The starting design is a 76-residue minibinder of four helices, set against a Crp/Fnr family transcriptional regulator from Flavobacteriia.

Target sequence: MEDSNAFEITLNEAYGQLFAYIRRNVTLTKEDEAPLRERFQLRKLSKKQFFLQEGQKAIEHAYVVQGCMRVYYQDQKMQEHVLYFGFKDWWVGDLGSFDDEAPTRLNIQAMDDTWLLVFDRKGIEELFLLIPALESLFRRMAQRTLSVLQKRLFLTVSASAEERYLALLERYPSIEQLVPQYQIASYLGIMPESLSRLKKQMIAKVRQQQ

Starting binder: SKADDVLAAVDRAKKGAPPKDIQKQLSAVAEKYLAGTDKLKDKKAFRKSQSSKSLWGVVNTLGEMLVLVRRYLAEQ

Computed backbone of the complex, before any changes:
Amino acid sequence: MEDSNAFEITLNEAYGQLFAYIRRNVTLTKEDEAPLRERFQLRKLSKKQFFLQEGQKAIEHAYVVQGCMRVYYQDQKMQEHVLYFGFKDWWVGDLGSFDDEAPTRLNIQAMDDTWLLVFDRKGIEELFLLIPALESLFRRMAQRTLSVLQKRLFLTVSASAEERYLALLERYPSIEQLVPQYQIASYLGIMPESLSRLKKQMIAKVRQQQ
Amino acid sequence: SKADDVLAAVDRAKKGAPPKDIQKQLSAVAEKYLAGTDKLKDKKAFRKSQSSKSLWGVVNTLGEMLVLVRRYLAEQ
Repeated sequence: MEDSNAFEITLNEAYGQLFAYIRRNVTLTKEDEAPLRERFQLRKLSKKQFFLQEGQKAIEHAYVVQGCMRVYYQDQKMQEHVLYFGFKDWWVGDLGSFDDEAPTRLNIQAMDDTWLLVFDRKGIEELFLLIPALESLFRRMAQRTLSVLQKRLFLTVSASAEERYLALLERYPSIEQLVPQYQIASYLGIMPESLSRLKKQMIAKVRQQQ
Repeated sequence: SKADDVLAAVDRAKKGAPPKDIQKQLSAVAEKYLAGTDKLKDKKAFRKSQSSKSLWGVVNTLGEMLVLVRRYLAEQ
């Protein structure tokens, strides 16, 4: 008589995954779990749905349980500039404007069906008081994101598209199974046709060496 | 301005300045434009929140810098 496990396990799996992620990074006690359950709500997004659009207040943020998100800016010429992809165990949101409720310049969109644990500004502020280690976690996430963006900016100024593509593959080994090629091109700052041409050239080099 | 400082780094990179010098220059630009958020005065509990917010502010600044660099290079 355990036929309802799929529903309960899905919610329990989401929180279990969140708690395991937090525990890999900071101390989280058993008593800390209830405050987290109260402030993180499960939400599904369908492919192409937006979690956040430019001009909205960035009140909500999310932890990715399953699926794929993209975080990007759109410039004055309507071109999209992907900052990062959010996969399982990633966090998405405009965390720099978290306290101000100012209109965001970010767009955050599901690339595939995606399950999120969603929290808001009030909730996370309360959690930082109840579980101070979480602020340390958010600080470390910012440090990692900053390091990645610093490297990307440096490579954009100083490296070829091939070098940038190889760096992307090193960071996200499964990216091509998770993200359409035109989104990878957007992340690299090149046209989809240029990415296709680059990949053909790289394959030809490997075959000539064999 | 932020745009001017970023474009100066791009110009130096195009002229062959060493990669380490360009990386240092871009990092300094990001920190320069973060400094306004570090001027808030309320200290103990706010400092913890401000420290995380300050780092996420640098992330936002680097994202804007990436857009500026790409637009400049596309116009070349």

Every structure and effect described here comes from computer prediction, and none has been confirmed by experiment.

The binder's fourth helix supplies most of the interface. Its L55, W56, V58, V59, L62 and L66 lie along a target helix that presents R139, A142, L146, L149 and L153. Toward the far end, binder V67 and R70 reach a strand region around target Y73 and H81. The first two helices add contacts near target L153, F154 and V157. Each trial edits the current lead, which for now is this design.

Trial 1 makes the swaps L26A, K48E, K53R and L66S. Both leucines rest on target L153, and L66 also meets T156. K53 grazes target G96, while K48 has no regular partner. Predicted affinity decreases sharply, and the binder cannot be placed reliably. Shrinking both leucines may strip the cover from a hydrophobic patch, though no single swap can be blamed.

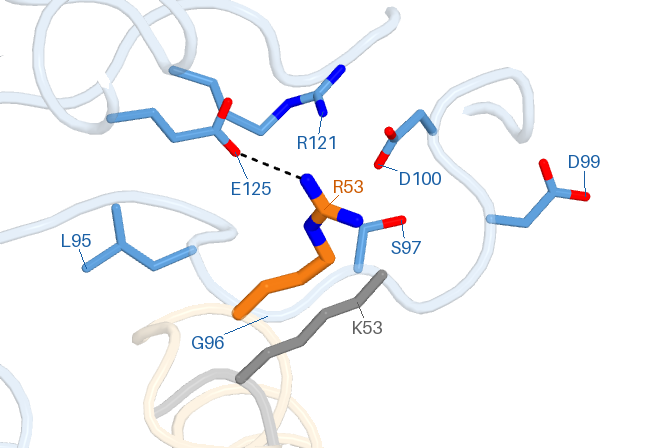
K53R near target G96, D99 and R121, with the old side chain in gray, the new one in orange and target residues in blue. These views use one predicted model apiece and draw its polar contacts as dashes; the discussion ignores those that don't recur across predictions.

Trial 2 pairs A13G with S52N. A13, in the first helix, touches target V157. S52, early in the fourth, sits against target E135 and R139 and hydrogen-bonds to E135 through its backbone. Predicted affinity decreases. N52 finds target F138 and bonds to the backbone of R139, but G13 has no lasting contact and binder W56 loses a hydrogen bond. Those losses, or glycine's tendency to loosen a helix, may outweigh the gains.

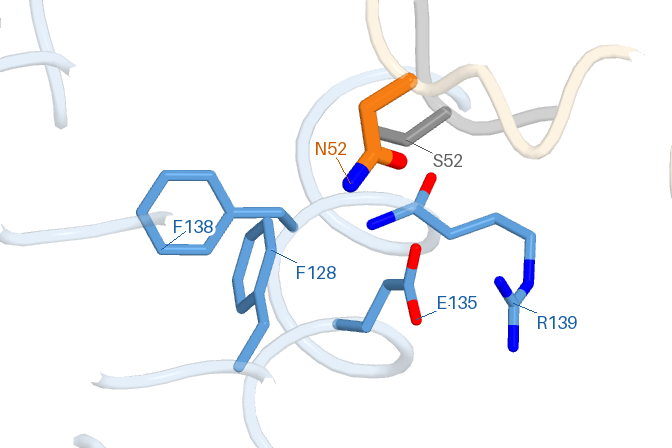
S52N beside target E135, F138 and R139.

Trial 3 tries W56F and R70Q. W56 nestles among target L95, M141, A142 and T145 and hydrogen-bonds to the backbone of F138. R70 bonds to target H81 and the backbones of S186 and Y187, close to the similarly charged R152. The result is a large decrease in predicted affinity, with no dependable binding geometry. Phenylalanine lacks tryptophan's hydrogen-bond donor and glutamine lacks arginine's reach, so both ends of the helix may lose their hold.

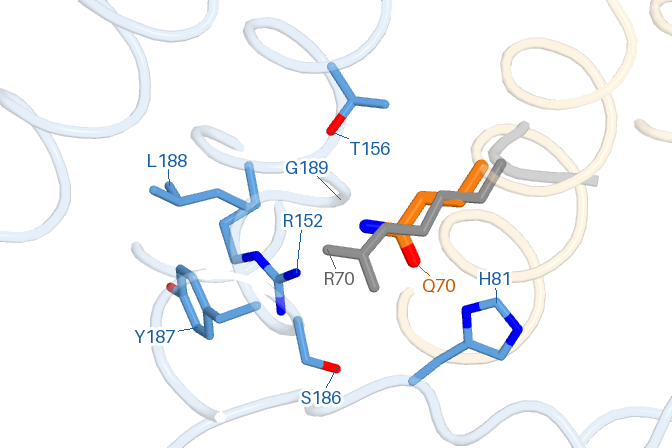
R70Q among target H81, R152, S186 and Y187.

Trial 4 combines Q23L, S52Q, V58I and G63L. S52 meets target E135 and R139, and V58 meets target L146. Q23 brushes target F154, and G63 just reaches target Y73, L83 and L149. Predicted affinity decreases steeply, and the placement becomes uncertain. Leucine might crowd the space over glycine 63, but the contacts cannot settle the cause.

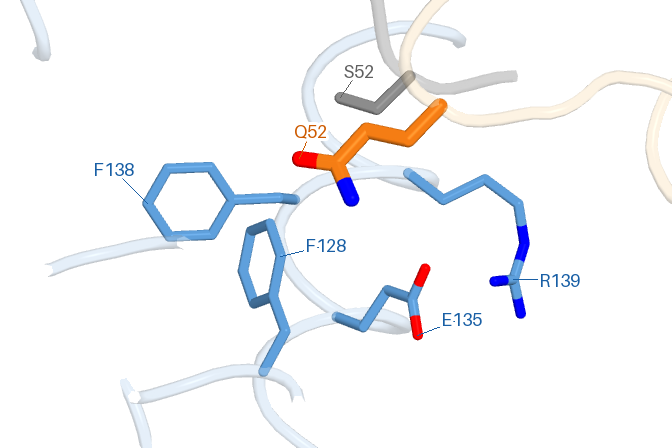
S52Q with target E135, F138 and R139.

In trial 5, V58H and E64G replace fourth-helix residues that lean on target L146 and Y73, respectively. Predicted affinity decreases, and no convincing pose emerges. A polar histidine may suit the leucine surface poorly, while glycine removes a side chain and could weaken the helix.

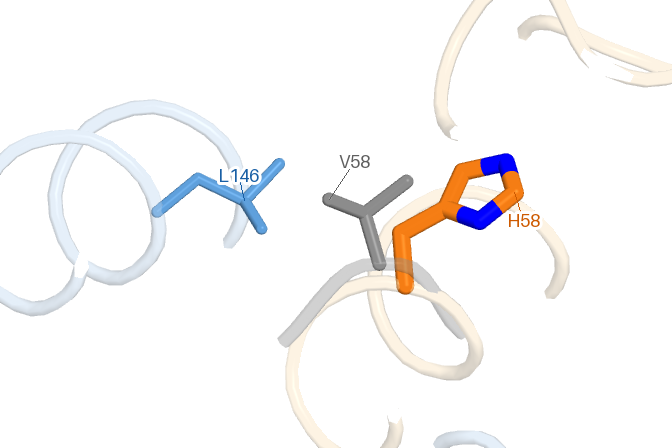
V58H next to target L146.

Trial 6 makes L66N and V67L. L66 lies on target L153 and T156, and V67 on target Y73 and H81. Predicted affinity increases, making this the current lead. In a shifted pose, N66 still touches target L153 and hydrogen-bonds to the backbones of L149 and L153, while L67 keeps valine's aromatic partners. Binder V6 and L7 join the interface as P19 and L26 lose contacts. The new hydrogen bonds, fuller packing by leucine, or both could account for the gain.

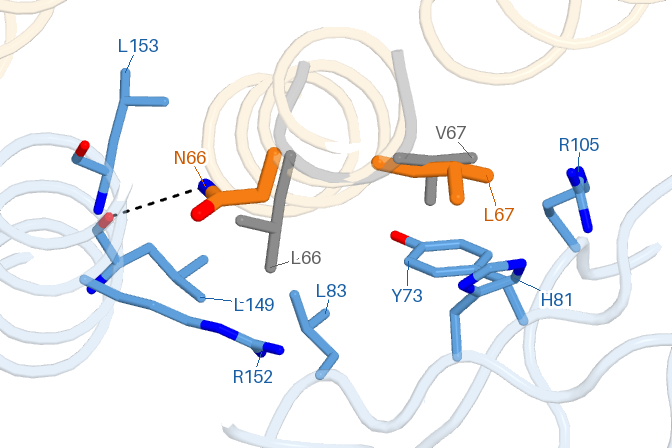
L66N and V67L facing target Y73, H81, L149 and L153.

Trial 7 applies Q23E and W56A to that lead. Q23, in the second helix, now has no consistent contact, whereas W56 sits against target L95, M141 and A142 and bonds to F138. Predicted affinity decreases greatly, leaving the binder without a clear position. In this setting, the space vacated by the large ring probably goes uncompensated.

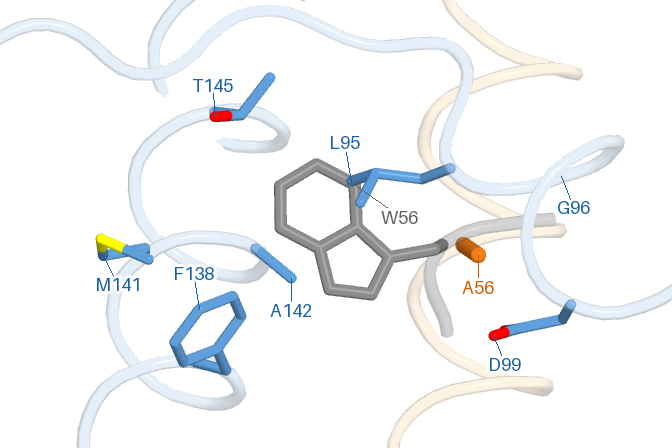
W56A amid target L95, F138, M141 and A142.

Trial 8 brings together Q23E, L67E, R70F and R71E. Q23 is free of the target, L67 covers target Y73 and H81, R70 bonds to target H81, S186 and Y187, and R71 skims target D75 and Q76. There is a steep decrease in predicted affinity, and the pose is unreliable. Putting a charge where leucine meets aromatic rings is one plausible cost, and losing the R70 bonds is another.

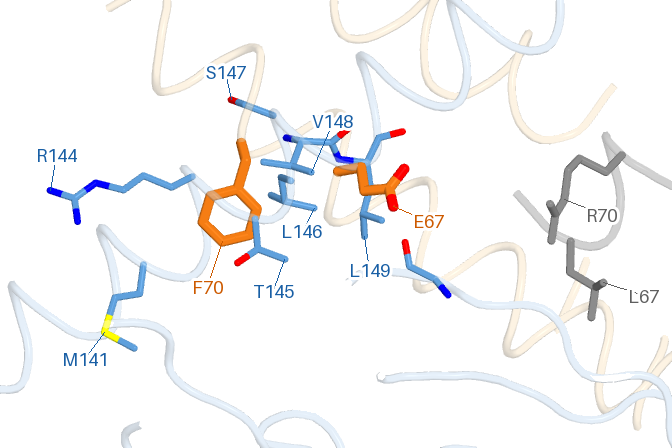
R70F and L67E, with the variant overlaid on the earlier design's pose, near target L83, T145 and L149.

Trial 9 couples L62Y with R70F. L62 rests on target L146 and L149, and R70 has its bonds to target H81, S186 and Y187. Predicted affinity decreases sharply. The binder shifts, with Y62 against target L146 and Q150 and F70 against target R152 and T156. The new packing apparently fails to repay the lost arginine bonds and the contacts surrendered by binder V6 and L7.

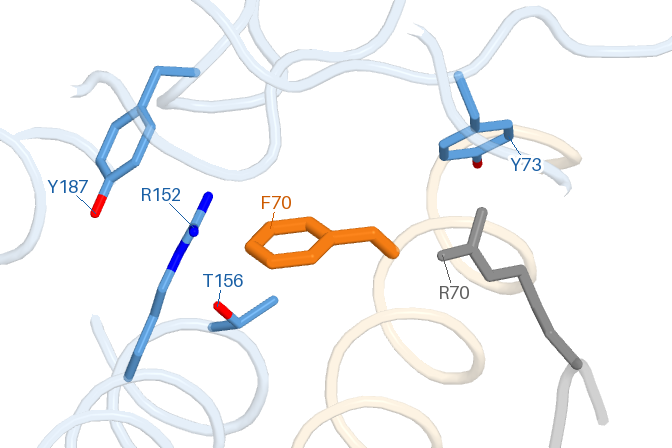
R70F near target Y73, R152 and T156, with the old binder overlaid on the new pose.

Trial 10 takes Q23E and R70F, changing a glutamine with no stable partner and the arginine bonded to target H81, S186 and Y187. Predicted affinity decreases by a wide margin, and no trustworthy pose remains. Losing those bonds seems the likelier cause, since phenylalanine cannot replace them.

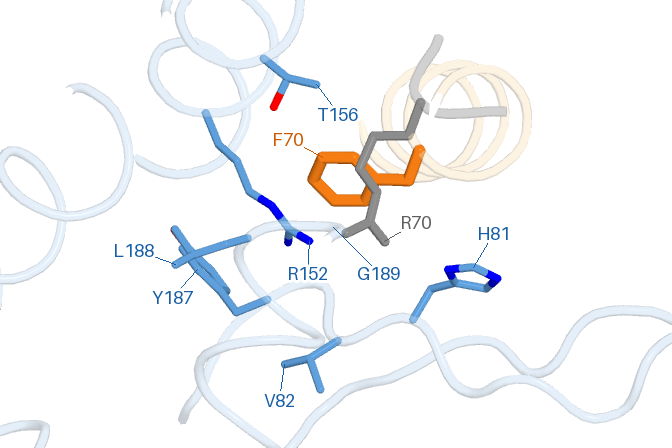
R70F alongside target H81, R152 and Y187.

Trial 11 introduces W56A and N60A. W56 occupies the patch around target L95 and A142, and N60 hydrogen-bonds to target D94 and, through its own backbone, Y73. A large decrease in predicted affinity follows, with the binder's location in doubt. The alanines presumably remove packing and a polar link while offering little in return.

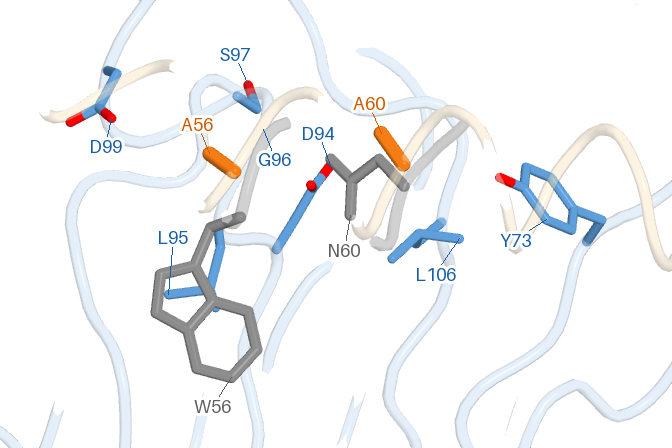
W56A and N60A near target Y73, D94 and L95.

Trial 12 swaps neighboring arginines with R70F and R71E. R70 bonds to target H81, S186 and Y187, while R71 lightly touches target D75 and Q76. Predicted affinity decreases heavily. The pose moves, placing F70 on target H81, R152 and T156 and E71 on target D75. Lost hydrogen bonds and the meeting of two acidic side chains could both contribute.

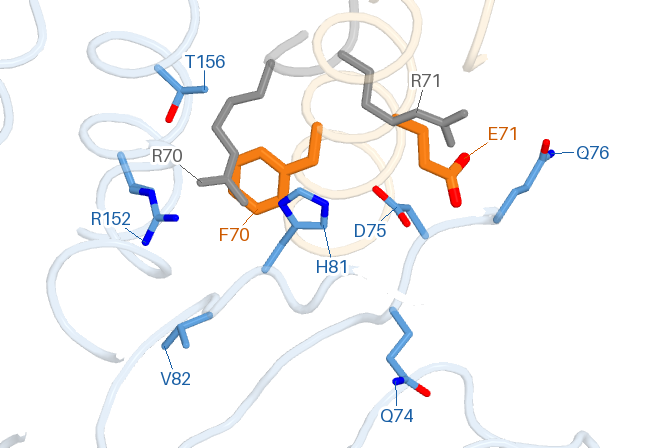
R70F and R71E beside target D75, H81 and R152.

Trial 13 tests D42Q and L67N. D42, in a loop, only grazes target Q76, and L67 lies against target Y73 and H81. Predicted affinity decreases greatly, and the binder finds no well-defined position. As in trial 8, a polar residue at 67 may be a poor substitute for leucine against those rings.

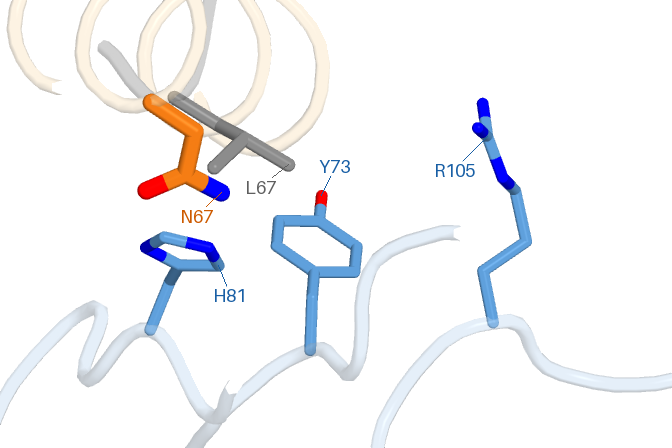
L67N facing target Y73, H81 and R105.

Trial 14 combines Q23E, W56A, L62Y and R71E. Q23 has no regular contact, W56 sits by target L95, M141 and A142, L62 covers target L146 and L149, and R71 brushes target D75 and Q76. Predicted affinity increases, and all four swaps enter the current lead. The binder resettles so that Y62 spans target L146, Q150 and L153 and hydrogen-bonds to Q150. A56 touches target L95, E23 meets target F154, and E71 lies against target D75 despite their shared charge. Binder V10 and A13 pick up target V157.

Each of these swaps has already appeared in a losing combination, so the benefit seems to depend on their company. Perhaps the small residue at 56 lets the helix settle where the tyrosine can both pack and bond.

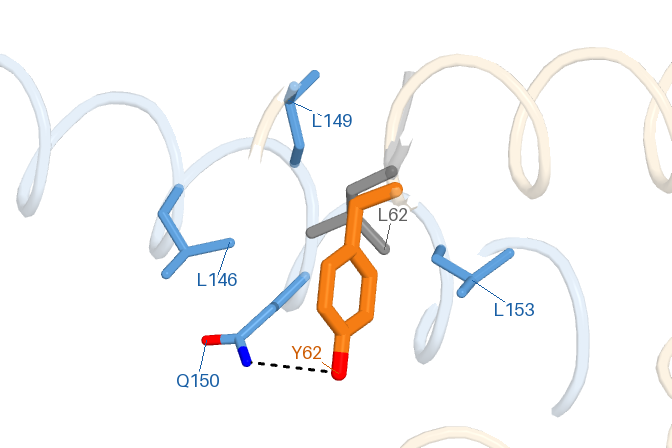
L62Y against target L146, L149, Q150 and L153.

Trial 15 makes K53R, N60S, L67A and L73Q along the fourth helix. K53 is near the positive target R121, N60 touches target G96, L67 covers target Y73 and H81, and binder L73 skims target T156. Predicted affinity decreases steeply, with no reliable placement. Trimming L67 is a reasonable suspect given the earlier losses there, although it is never changed alone.

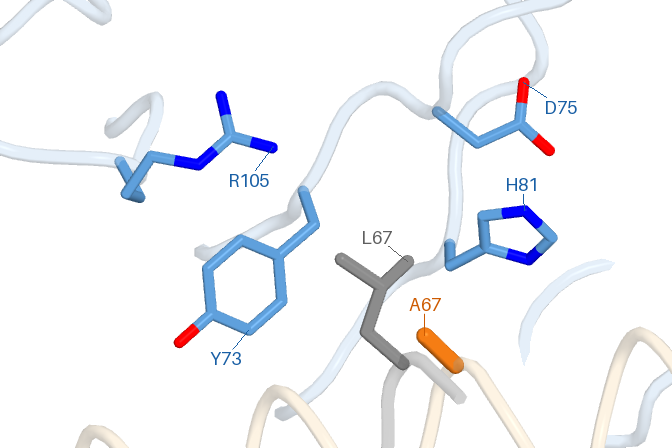
L67A near target Y73, H81 and R105, with the variant overlaid on the earlier design's pose.

Trial 16 pairs G63T with R70F. G63 makes only glancing contact with target Y73 and L149. R70 touches target H81 and bonds to the S186 and Y187 backbones, still close to the positive R152. Predicted affinity increases, and this becomes the current lead. T63 reaches target L106, F70 nests among target Y73, H81, L83 and R152, and L67 gains target R105 and L106, although N66 loses a bond to target R152. Threonine may fill a gap while phenylalanine trades charge repulsion for ring packing. Every earlier variant with R70F lost, so its fit here probably depends on T63, the pose inherited from trial 14, or both.

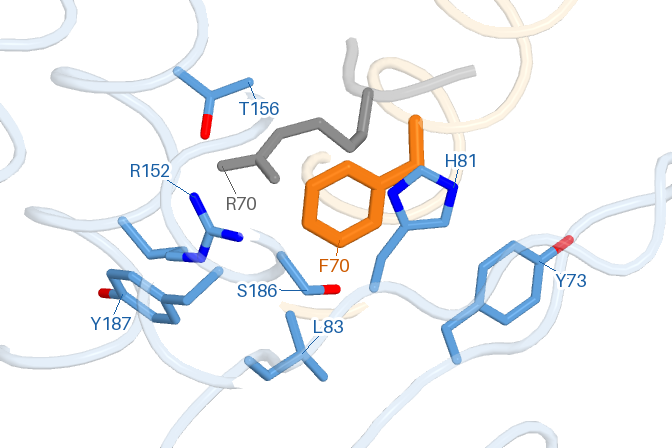
R70F among target Y73, H81, L83 and R152.

Trial 17 tries N60F and E71M. N60 rests on target G96, while E71 now contacts target Y73, D75 and Q76, hydrogen-bonding to Y73 and the Q76 backbone. Predicted affinity decreases sharply. In the altered pose, F60 still meets target G96, but M71 keeps only its packing against target Y73, and A56 leaves target L95. Methionine's inability to keep glutamate's bonds may matter, as may the added bulk at 60.

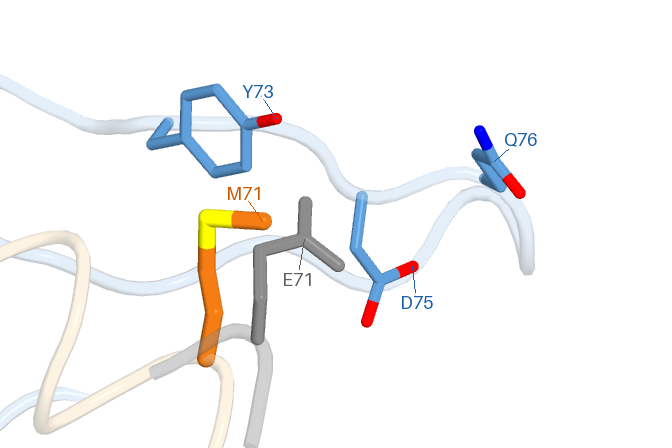
E71M beside target Y73, D75 and Q76.

The best design overall comes from trial 16 and carries Q23E, W56A, L62Y, G63T, L66N, V67L, R70F and R71E. Its predicted affinity is far above that of the start, and its interface is modelled with confidence.

Final binder: SKADDVLAAVDRAKKGAPPKDIEKQLSAVAEKYLAGTDKLKDKKAFRKSQSSKSLAGVVNTYTEMNLLVFEYLAEQ

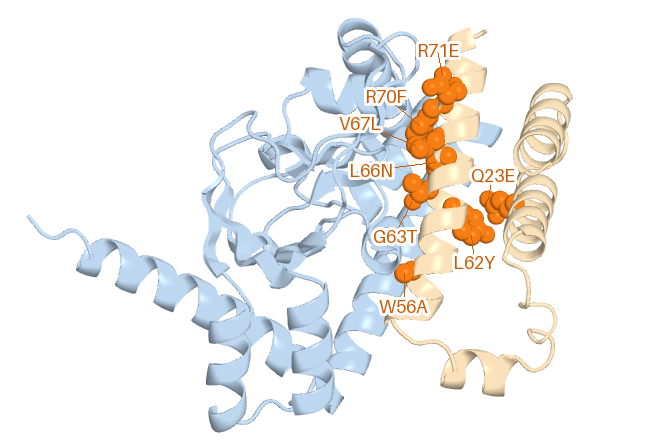
The whole final complex, with the target in pale blue, the binder in pale orange and side chains that differ from the start as orange spheres.

Against this target, the predictions favor a helix with a largely hydrophobic face, in which binder L55, V58, V59, M65 and V69 follow the target helix from R139 to V157. Binder V10, A13, E23 and L26 support it around target F154 and V157. Polar groups fit where they find partners: Y62 with target Q150, N66 with the target backbone at L149 and L153, and E71 with target Y73 and Q76. Around target Y73, H81, L83 and L106, the favored set is a compact threonine at 63, leucine at 67 and an aromatic ring at 70.

The losing combinations argue against a polar or very small residue at 67, new glycines in the contacting helices and, more tentatively, bulk at 60 or 63. Above all, the predictions discourage giving up anchors such as W56 or R70 without compensation. Alanine at 56 is favored only alongside Y62 and E71, and phenylalanine at 70 only on that background with T63, so these residues are best treated as a set.